# Fitting a helical minibinder to the strands of a glycosyltransferase

An exposed β-sheet poses an awkward chemical problem. Its backbone hydrogen bonds are mostly satisfied already, so a binder must recognize side chains, among which nonpolar and charged groups lie close together. Covering the nonpolar groups is generally favorable, whereas taking water away from a charge costs energy unless a partner replaces it.

The target here, a glycosyltransferase from Bacilli, presents such a mixed surface to a 69-residue helical minibinder. All structures and binding effects described below are computed predictions, and none comes from an experiment.

Target sequence: MELKIGTLITLEPINSESMERFKCKVVEQKDGNIYIDYPVSTTTNKTSFLSRGSQFHASFIDEEKIAHAFKTEVLGRVKANIPMIMLSFPTDEEIYKIQRREFVRVLTPVDVAIRFKDEYYQFVTEDISAGGLAIILNQKVSFKANDEFDMTIALPFSNKDVKYIQTRASVIRIIERDDCVIAPLHFTDTDELDRQYLVRFCFERQLLIRKKETAF

Starting binder: NVDVEELIALARDVLRKKKIPLSKETFYELVEEAMKEAAKLVDVNSPAYKVMFYPVFYQLAKEYYEENQ

Modelled complex:
């Protein structure tokens, strides 16, 4: 994949206690590497000098408004017509799309069915959004991070209409609490119509919860 | 009574959304089979029964269609 010169890149440090992010622009791409201008901290707005060997998650938005991410390492500083930092650039299979939209998340129980390895499971959510949901693991299952499965979700709207949607989902992680186990999932293959039902359901449920809270 | 009609309507929506053509006789046979299989997984009186019926019926319909094409 070739990046357009001037593409804005956000850098997020790997294996660092710092939450500091940096912004920079692509100046050149050649010989399997990319070259950026000197990055600016999003927190301090000061130019930063990145050390050779520093590792980052880099993200950018392409001309089609699709967000991408990849792992990169600072290979060194280069002086040409302008000062530049050289970063490693991965193969296309190591560049992945990321979802950058923030969806409304609502704390509400919703019934879901999962098909995994030809077995069926039924769970109830702790929360739901148009981009994912968290299930309460009340069954003995061997789910682990990055497991993928088919999911069916029942969306009961306030007019008593129930819309059944399907998506693939991936386990983000397993969270153990004192009294339960929670598995947050992100949706990986949701068609446009089903996504719209999810957005509408979450918005309606959020309003319903707010009305109940104010009607004390 | 009303739950059976709702399951039939749901199964028709599955076939329409997934674009699986079935004969009338095969459709009702697979609805009946999906009802039995879902009942093994979830109590038929549970609110979760329909959400389980959906993927069970879809899988049966998909497998039948793929085996007969």
């Amino acid at each position: 994949m070739e990046l357009k010169i001037g593409t804005l890149i956000t850098l997020e440090p790997i294996n660092s206690e710092s939450m500091e992010r940096f912004k920079c622009k692509v100046v050149e791409q050649k010989d399997g590497n990319i070259y950026i201008d000197y990055p600016v901290s999003t927190t301090t707005n000061k130019t930063s000098f990145l050390s050779r060997g520093s590792q980052f998650h880099a993200s950018f938005i392409d001309e089609e408004k699709i967000a991408h991410a990849f792992k990169t390492e600072v290979l060194g500083r280069v002086k040409a017509n302008i000062p530049m930092i050289m970063l490693s650039f991965p193969t296309d299979e190591e560049i992945y799309k990321i979802q950058r939209r923030e969806f409304v998340r609502v704390l509400t129980p919703v019934d879901v069915a999962i098909r995994f390895k030809d077995e069926y499971y039924q769970f109830v959510t702790e929360d739901i959004s148009a981009g994912g949901l968290a299930i309460i693991l009340n069954q003995k299952v061997s789910f682990k991070a990055n497991d993928e499965f088919d999911m069916t979700i029942a969306l009961p709207f306030s007019n008593k209409d129930v819309k059944y949607i399907q998506t693939r989902a991936s386990v983000i992680r397993i969270i153990e609490r004192d009294d339960c186990v929670i598995a947050p999932l992100h949706f990986t293959d949701t068609d446009e119509l089903d996504r719209q039902y999810l957005v509408r359901f979450c918005f309606e449920r959020q309003l319903l919860i707010r009305k109940k809270e104010t009607a004390f | 009574n009303v739950d059976v009609e709702e399951l039939i309507a749901l199964a028709r929506d599955v076939l329409r959304k997934k674009k699986i053509p079935l004969s009338k006789e095969t459709f009702y046979e697979l609805v009946e089979e999906a009802m039995k299989e879902a009942a093994k997984l979830v109590d038929v009186n549970s609110p979760a029964y329909k959400v389980m019926f959906y993927p069970v019926f879809y899988q049966l319909a998909k497998e039948y269609y793929e085996e007969n094409q």

Binder helix 3 lies across the target's strands, with V51 against target D111, V112, T152, I153, A154 and Y164. Helix 1 approaches target Y164, Q166 and D194, while helix 2 reaches target Y120. Each trial makes one edit to the parent sequence, meaning the best design so far, and is judged against it.

## The surface around target Y120

Trial 1 makes the edit M52F, and computed binding goes down sharply. In the parent sequence, binder M52 rests against target A113, Y120 and Q122; with phenylalanine there, the binder can no longer be placed reliably. Both side chains are hydrophobic, so the likely difficulty is shape: methionine can bend to follow a surface, while an aromatic ring cannot.

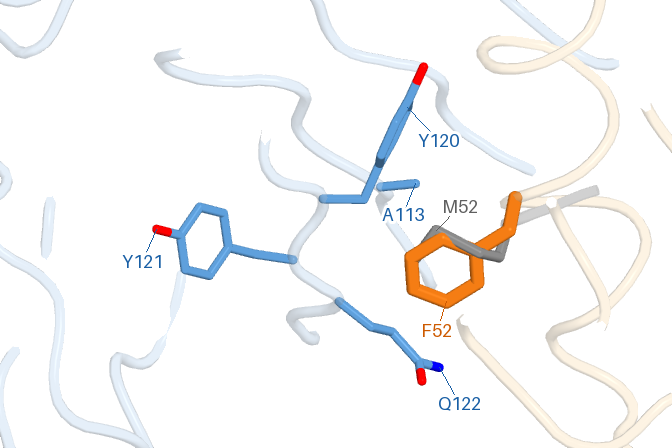
Binder edit M52F, with the old side chain in gray, the new one in orange, and target A113, Y120, Y121 and Q122 in blue. Only one of the repeated predictions is pictured each time, with dashes for its possible hydrogen bonds; the discussion ignores those that don't recur across predictions.

In trial 2, L41M leaves computed binding about the same. Leucine and methionine both lean on target Y120 from helix 2, which suggests that either covers the ring adequately. The parent sequence keeps L41.

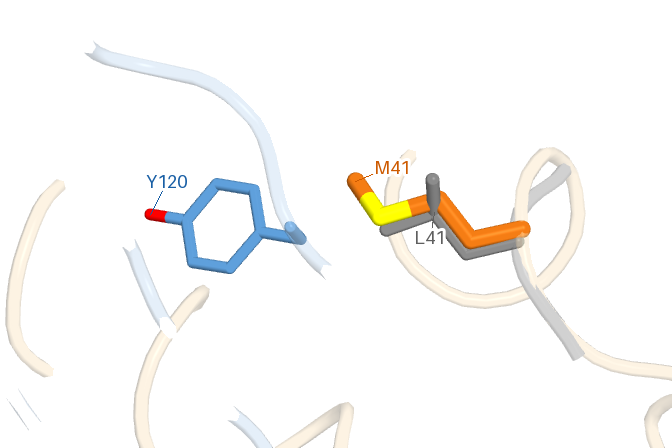
Binder edit L41M beside target Y120.

## The flank along target Y164 and Q166

Trial 3 introduces K17L, and computed binding holds level. The binder's lysine forms a salt bridge with target D194, whereas leucine finds no lasting contact. An exposed ion pair often gains little over the hydration of its separate charges, which may be why this one is dispensable. K17 stays.

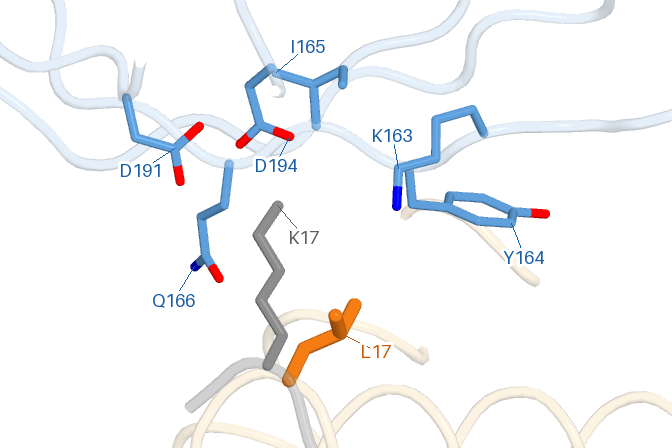
Binder edit K17L with target K163, Y164, I165, Q166, D191 and D194.

With L10Y in trial 4, computed binding goes down steeply. Binder L10 lies against target Y164, but the tyrosine variant has no dependable bound arrangement from which to read new contacts. Its larger ring may crowd the target or disturb the binder's own helices, and the edit is dropped.

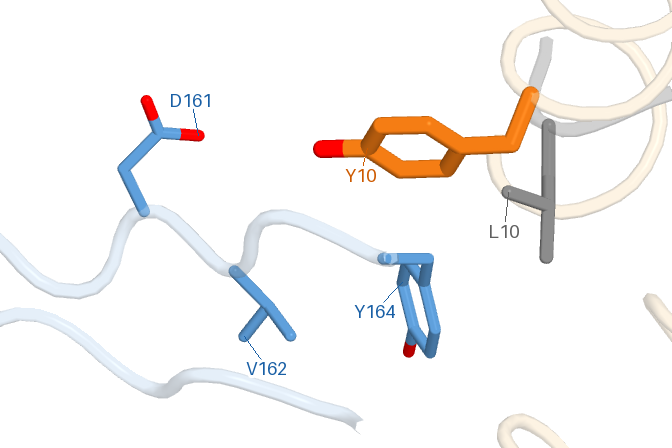
Binder edit L10Y, with the variant laid onto the parent sequence's pose, near target D161, V162 and Y164.

Trial 5, Y58F, makes no appreciable difference to computed binding. The edit removes a hydroxyl from a helix 3 side chain that only grazes target Q166, both before and after. That hydroxyl appears to contribute little, and the parent sequence is unchanged.

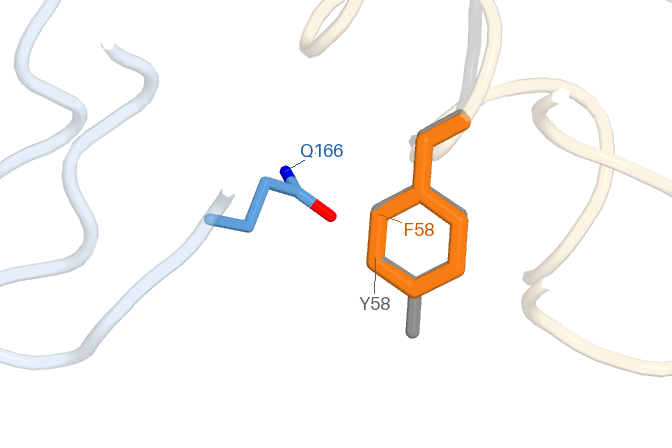
Binder edit Y58F beside target Q166.

## Helix 3 against target A113 and Y120

Trial 6 tests V56A, and computed binding goes down by a wide margin. Binder V56 sits against target Y120, while the alanine variant's position on the target is uncertain. Alanine generally suits a helix better than valine does, so lost nonpolar packing is a more plausible cause than a weakened helix. Valine is retained.

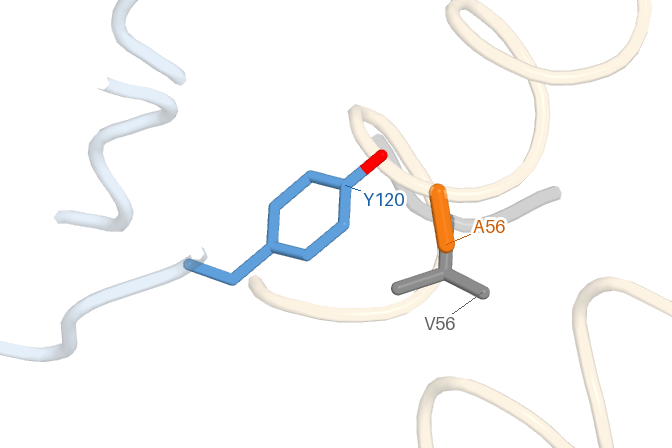
Binder edit V56A beside target Y120.

In trial 7, M52W sends computed binding far down. Methionine's fit against target A113, Y120 and Q122 gives way to a complex that cannot be modelled with confidence. Tryptophan is rigid and even bulkier than phenylalanine, and it probably meets the same shortage of room.

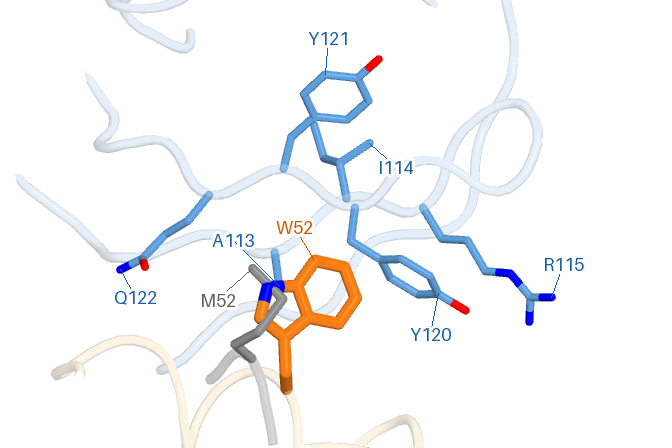
Binder edit M52W with target A113, I114, R115, Y120, Y121 and Q122.

Trial 8 makes the edit M52T, and computed binding again goes down heavily, with no trustworthy placement of the binder. Threonine is short, polar and β-branched, and may fail to reach the surface that methionine covers. Taken together, the replacements suggest that this position needs length and flexibility as well as nonpolar character. M52 remains.

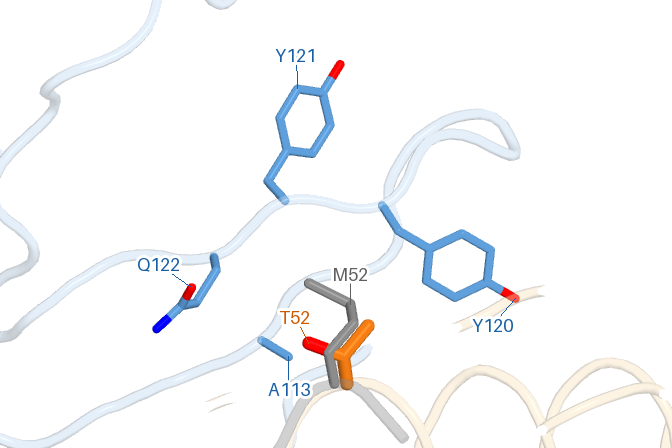
Binder edit M52T with target A113, Y120, Y121 and Q122.

## Helix 2 and the rim of the interface

With L41H in trial 9, computed binding goes up. Histidine lies against target Y120 as leucine did, and binder A48 gains a contact with target D111. The imidazole ring may suit the tyrosine better than leucine or methionine does, or the binder may settle a little differently as a whole. H41 enters the parent sequence.

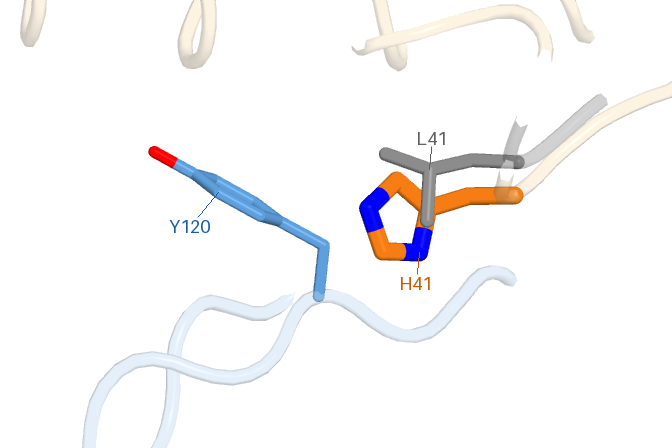
Binder edit L41H beside target Y120.

Trial 10 follows with H41N, and computed binding is essentially unchanged. Asparagine only brushes target Y120, yet it does about as well as histidine, so contact between rings cannot fully explain trial 9. A reading that fits leucine, methionine, histidine and asparagine alike is that this rim position prefers a polar side chain. H41 is kept.

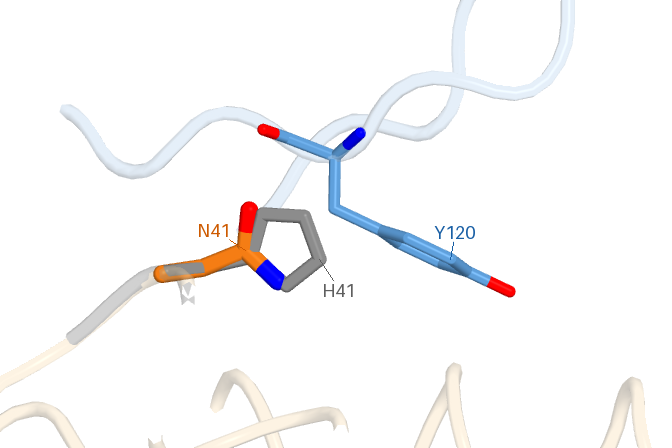
Binder edit H41N beside target Y120.

In trial 11 the edit is E29R, and computed binding goes up. Neither glutamate nor arginine at this helix 2 position stays in touch with the target, so the contacts do not explain the result. Reversing the charge could alter long-range electrostatics or interactions within the binder. The parent sequence now carries R29 along with H41.

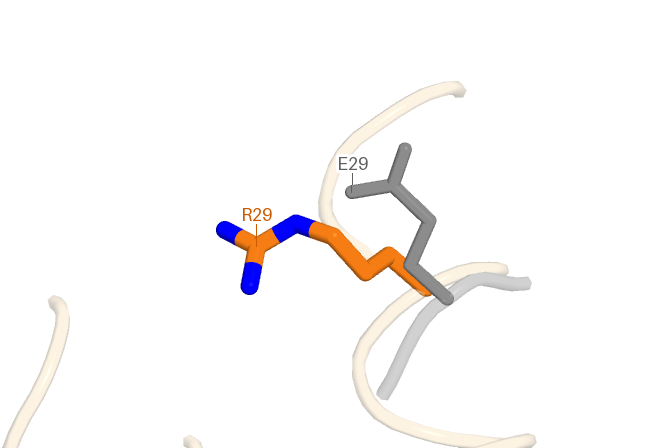
Binder edit E29R, with no target residue close enough to be drawn.

## Helix 3 across the central strands

Trial 12 introduces P55L, and computed binding goes up sharply. In the parent sequence, binder P55 touches target T152. Leucine instead extends over target A113, I114, R115, Y120 and D150, spanning neighboring strands. Proline also lacks the amide hydrogen that a helix uses for backbone bonding, so the edit plausibly both steadies helix 3 and fills space at the interface.

Nearby contacts shift as well. Binder V51 reaches target A113, and binder Y58 takes over from Y54 against target Q166. Binder K18 trades its hydrogen bond to that glutamine for a packing contact. The trial cannot separate these contributions, and L55 is carried forward.

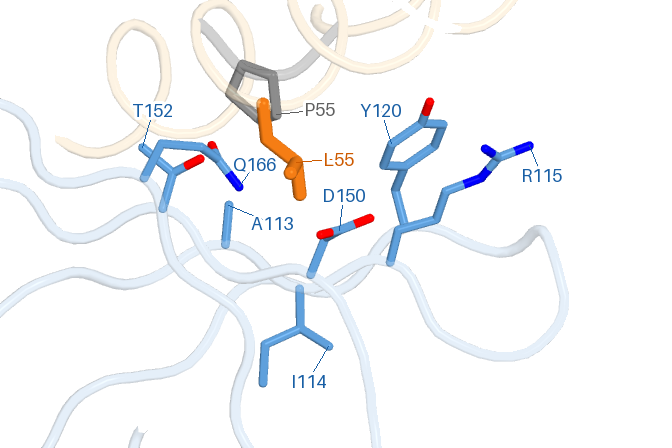
Binder edit P55L with target A113, I114, R115, Y120, D150, T152 and Q166.

With Y54G in trial 13, computed binding goes down. The binder's tyrosine covers target T152 and Y164, whereas glycine scarcely reaches T152 and Q166, and binder Y58 loses its hold on Q166. Binder L55 gains a contact with target M151 and a backbone hydrogen bond to T152, but these apparently do not offset the missing ring or glycine's tendency to loosen a helix. Y54 stays.

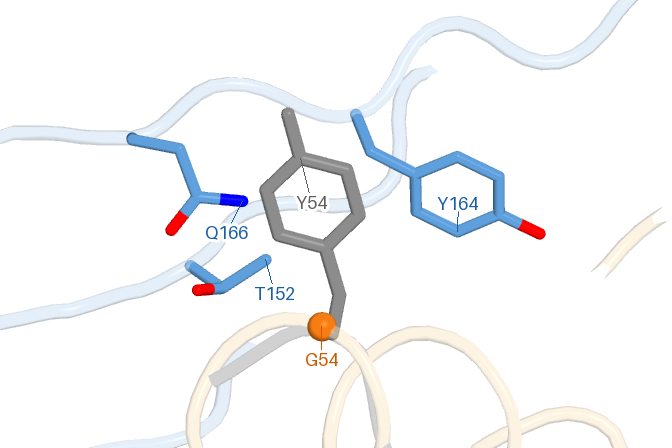
Binder edit Y54G with target T152, Y164 and Q166.

Trial 14, V51L, leaves computed binding roughly where it was. Leucine keeps valine's contacts with target D111, V112, A113, T152, I153 and Y164 but gives up A154. Binder V42 and A48 also part from target Q122, and binder M52 from target Y121. The site seems to accept the extra carbon through small adjustments that bring no net benefit, so V51 remains.

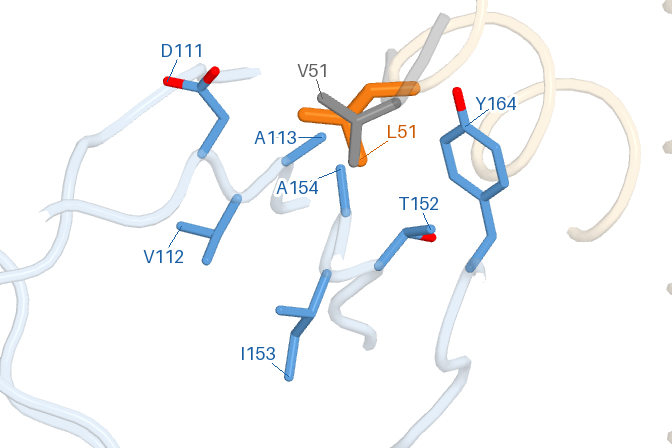
Binder edit V51L with target D111, V112, A113, T152, I153, A154 and Y164.

Trial 15 tests Q59V, and computed binding shows no clear change. Binder Q59 hydrogen-bonds to target R115 and D150 and lies against R115 and Y120. Valine keeps only the packing against R115, while binder K18 gains a hydrogen bond to the backbone of target Q166. That new bond may compensate, or glutamine's bonds may be worth little more than those it would make with water. The edit is not adopted.

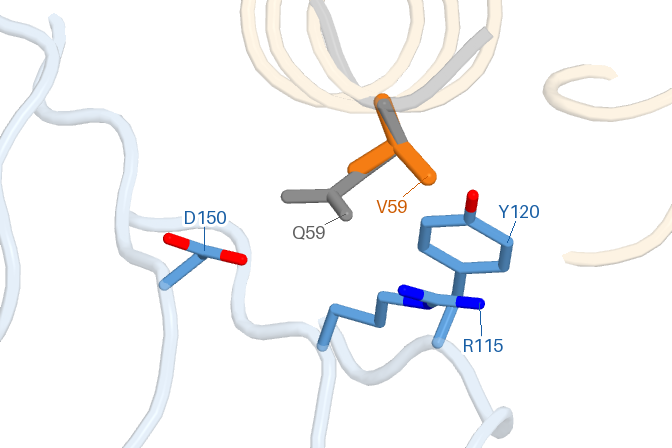
Binder edit Q59V with target R115, Y120 and D150.

## The interface as a whole

The best design of the series carries E29R/L41H/P55L. Its computed binding is far above that of the starting binder, and its interface is predicted with confidence.

Final binder: NVDVEELIALARDVLRKKKIPLSKETFYRLVEEAMKEAAKHVDVNSPAYKVMFYLVFYQLAKEYYEENQ

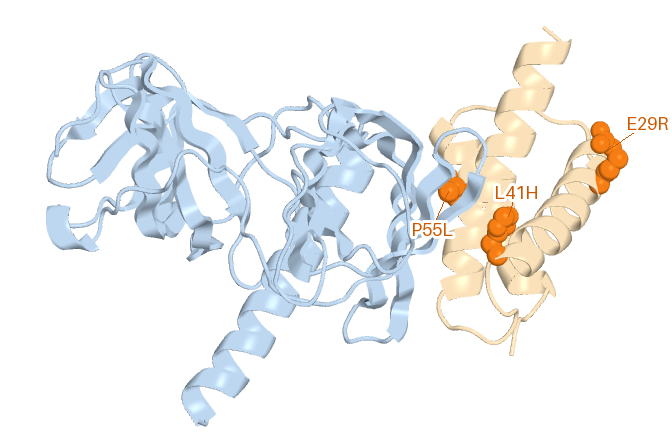
The final complex, with the target in pale blue, the binder in pale orange, and the side chains that differ from the start as orange spheres.

The predictions favor a binder that lays a closely fitted nonpolar face of helix 3 across the target's strands. On that face they favor valine or leucine at 51, flexible methionine at 52, tyrosine over glycine at 54, leucine over proline at 55, and valine over alanine at 56. Together with L10 on helix 1, these binder residues cover the surface around target A113, Y120, T152 and Y164.

Outside that core, the predictions favor a polar residue such as histidine or asparagine at binder position 41 and, for reasons the contacts leave open, arginine over glutamate at 29. In the final model, binder K17, K62 and E63 form salt bridges with target D194, D150 and R115, respectively. K62 and E63 are untested, however, and the polar contacts of K17 and Q59 can each be given up at little predicted cost. The changes to avoid lie in the core: a bulky ring at binder position 10 or 52, a short polar side chain at 52, proline at 55, and trimming position 54 to glycine or 56 to alanine.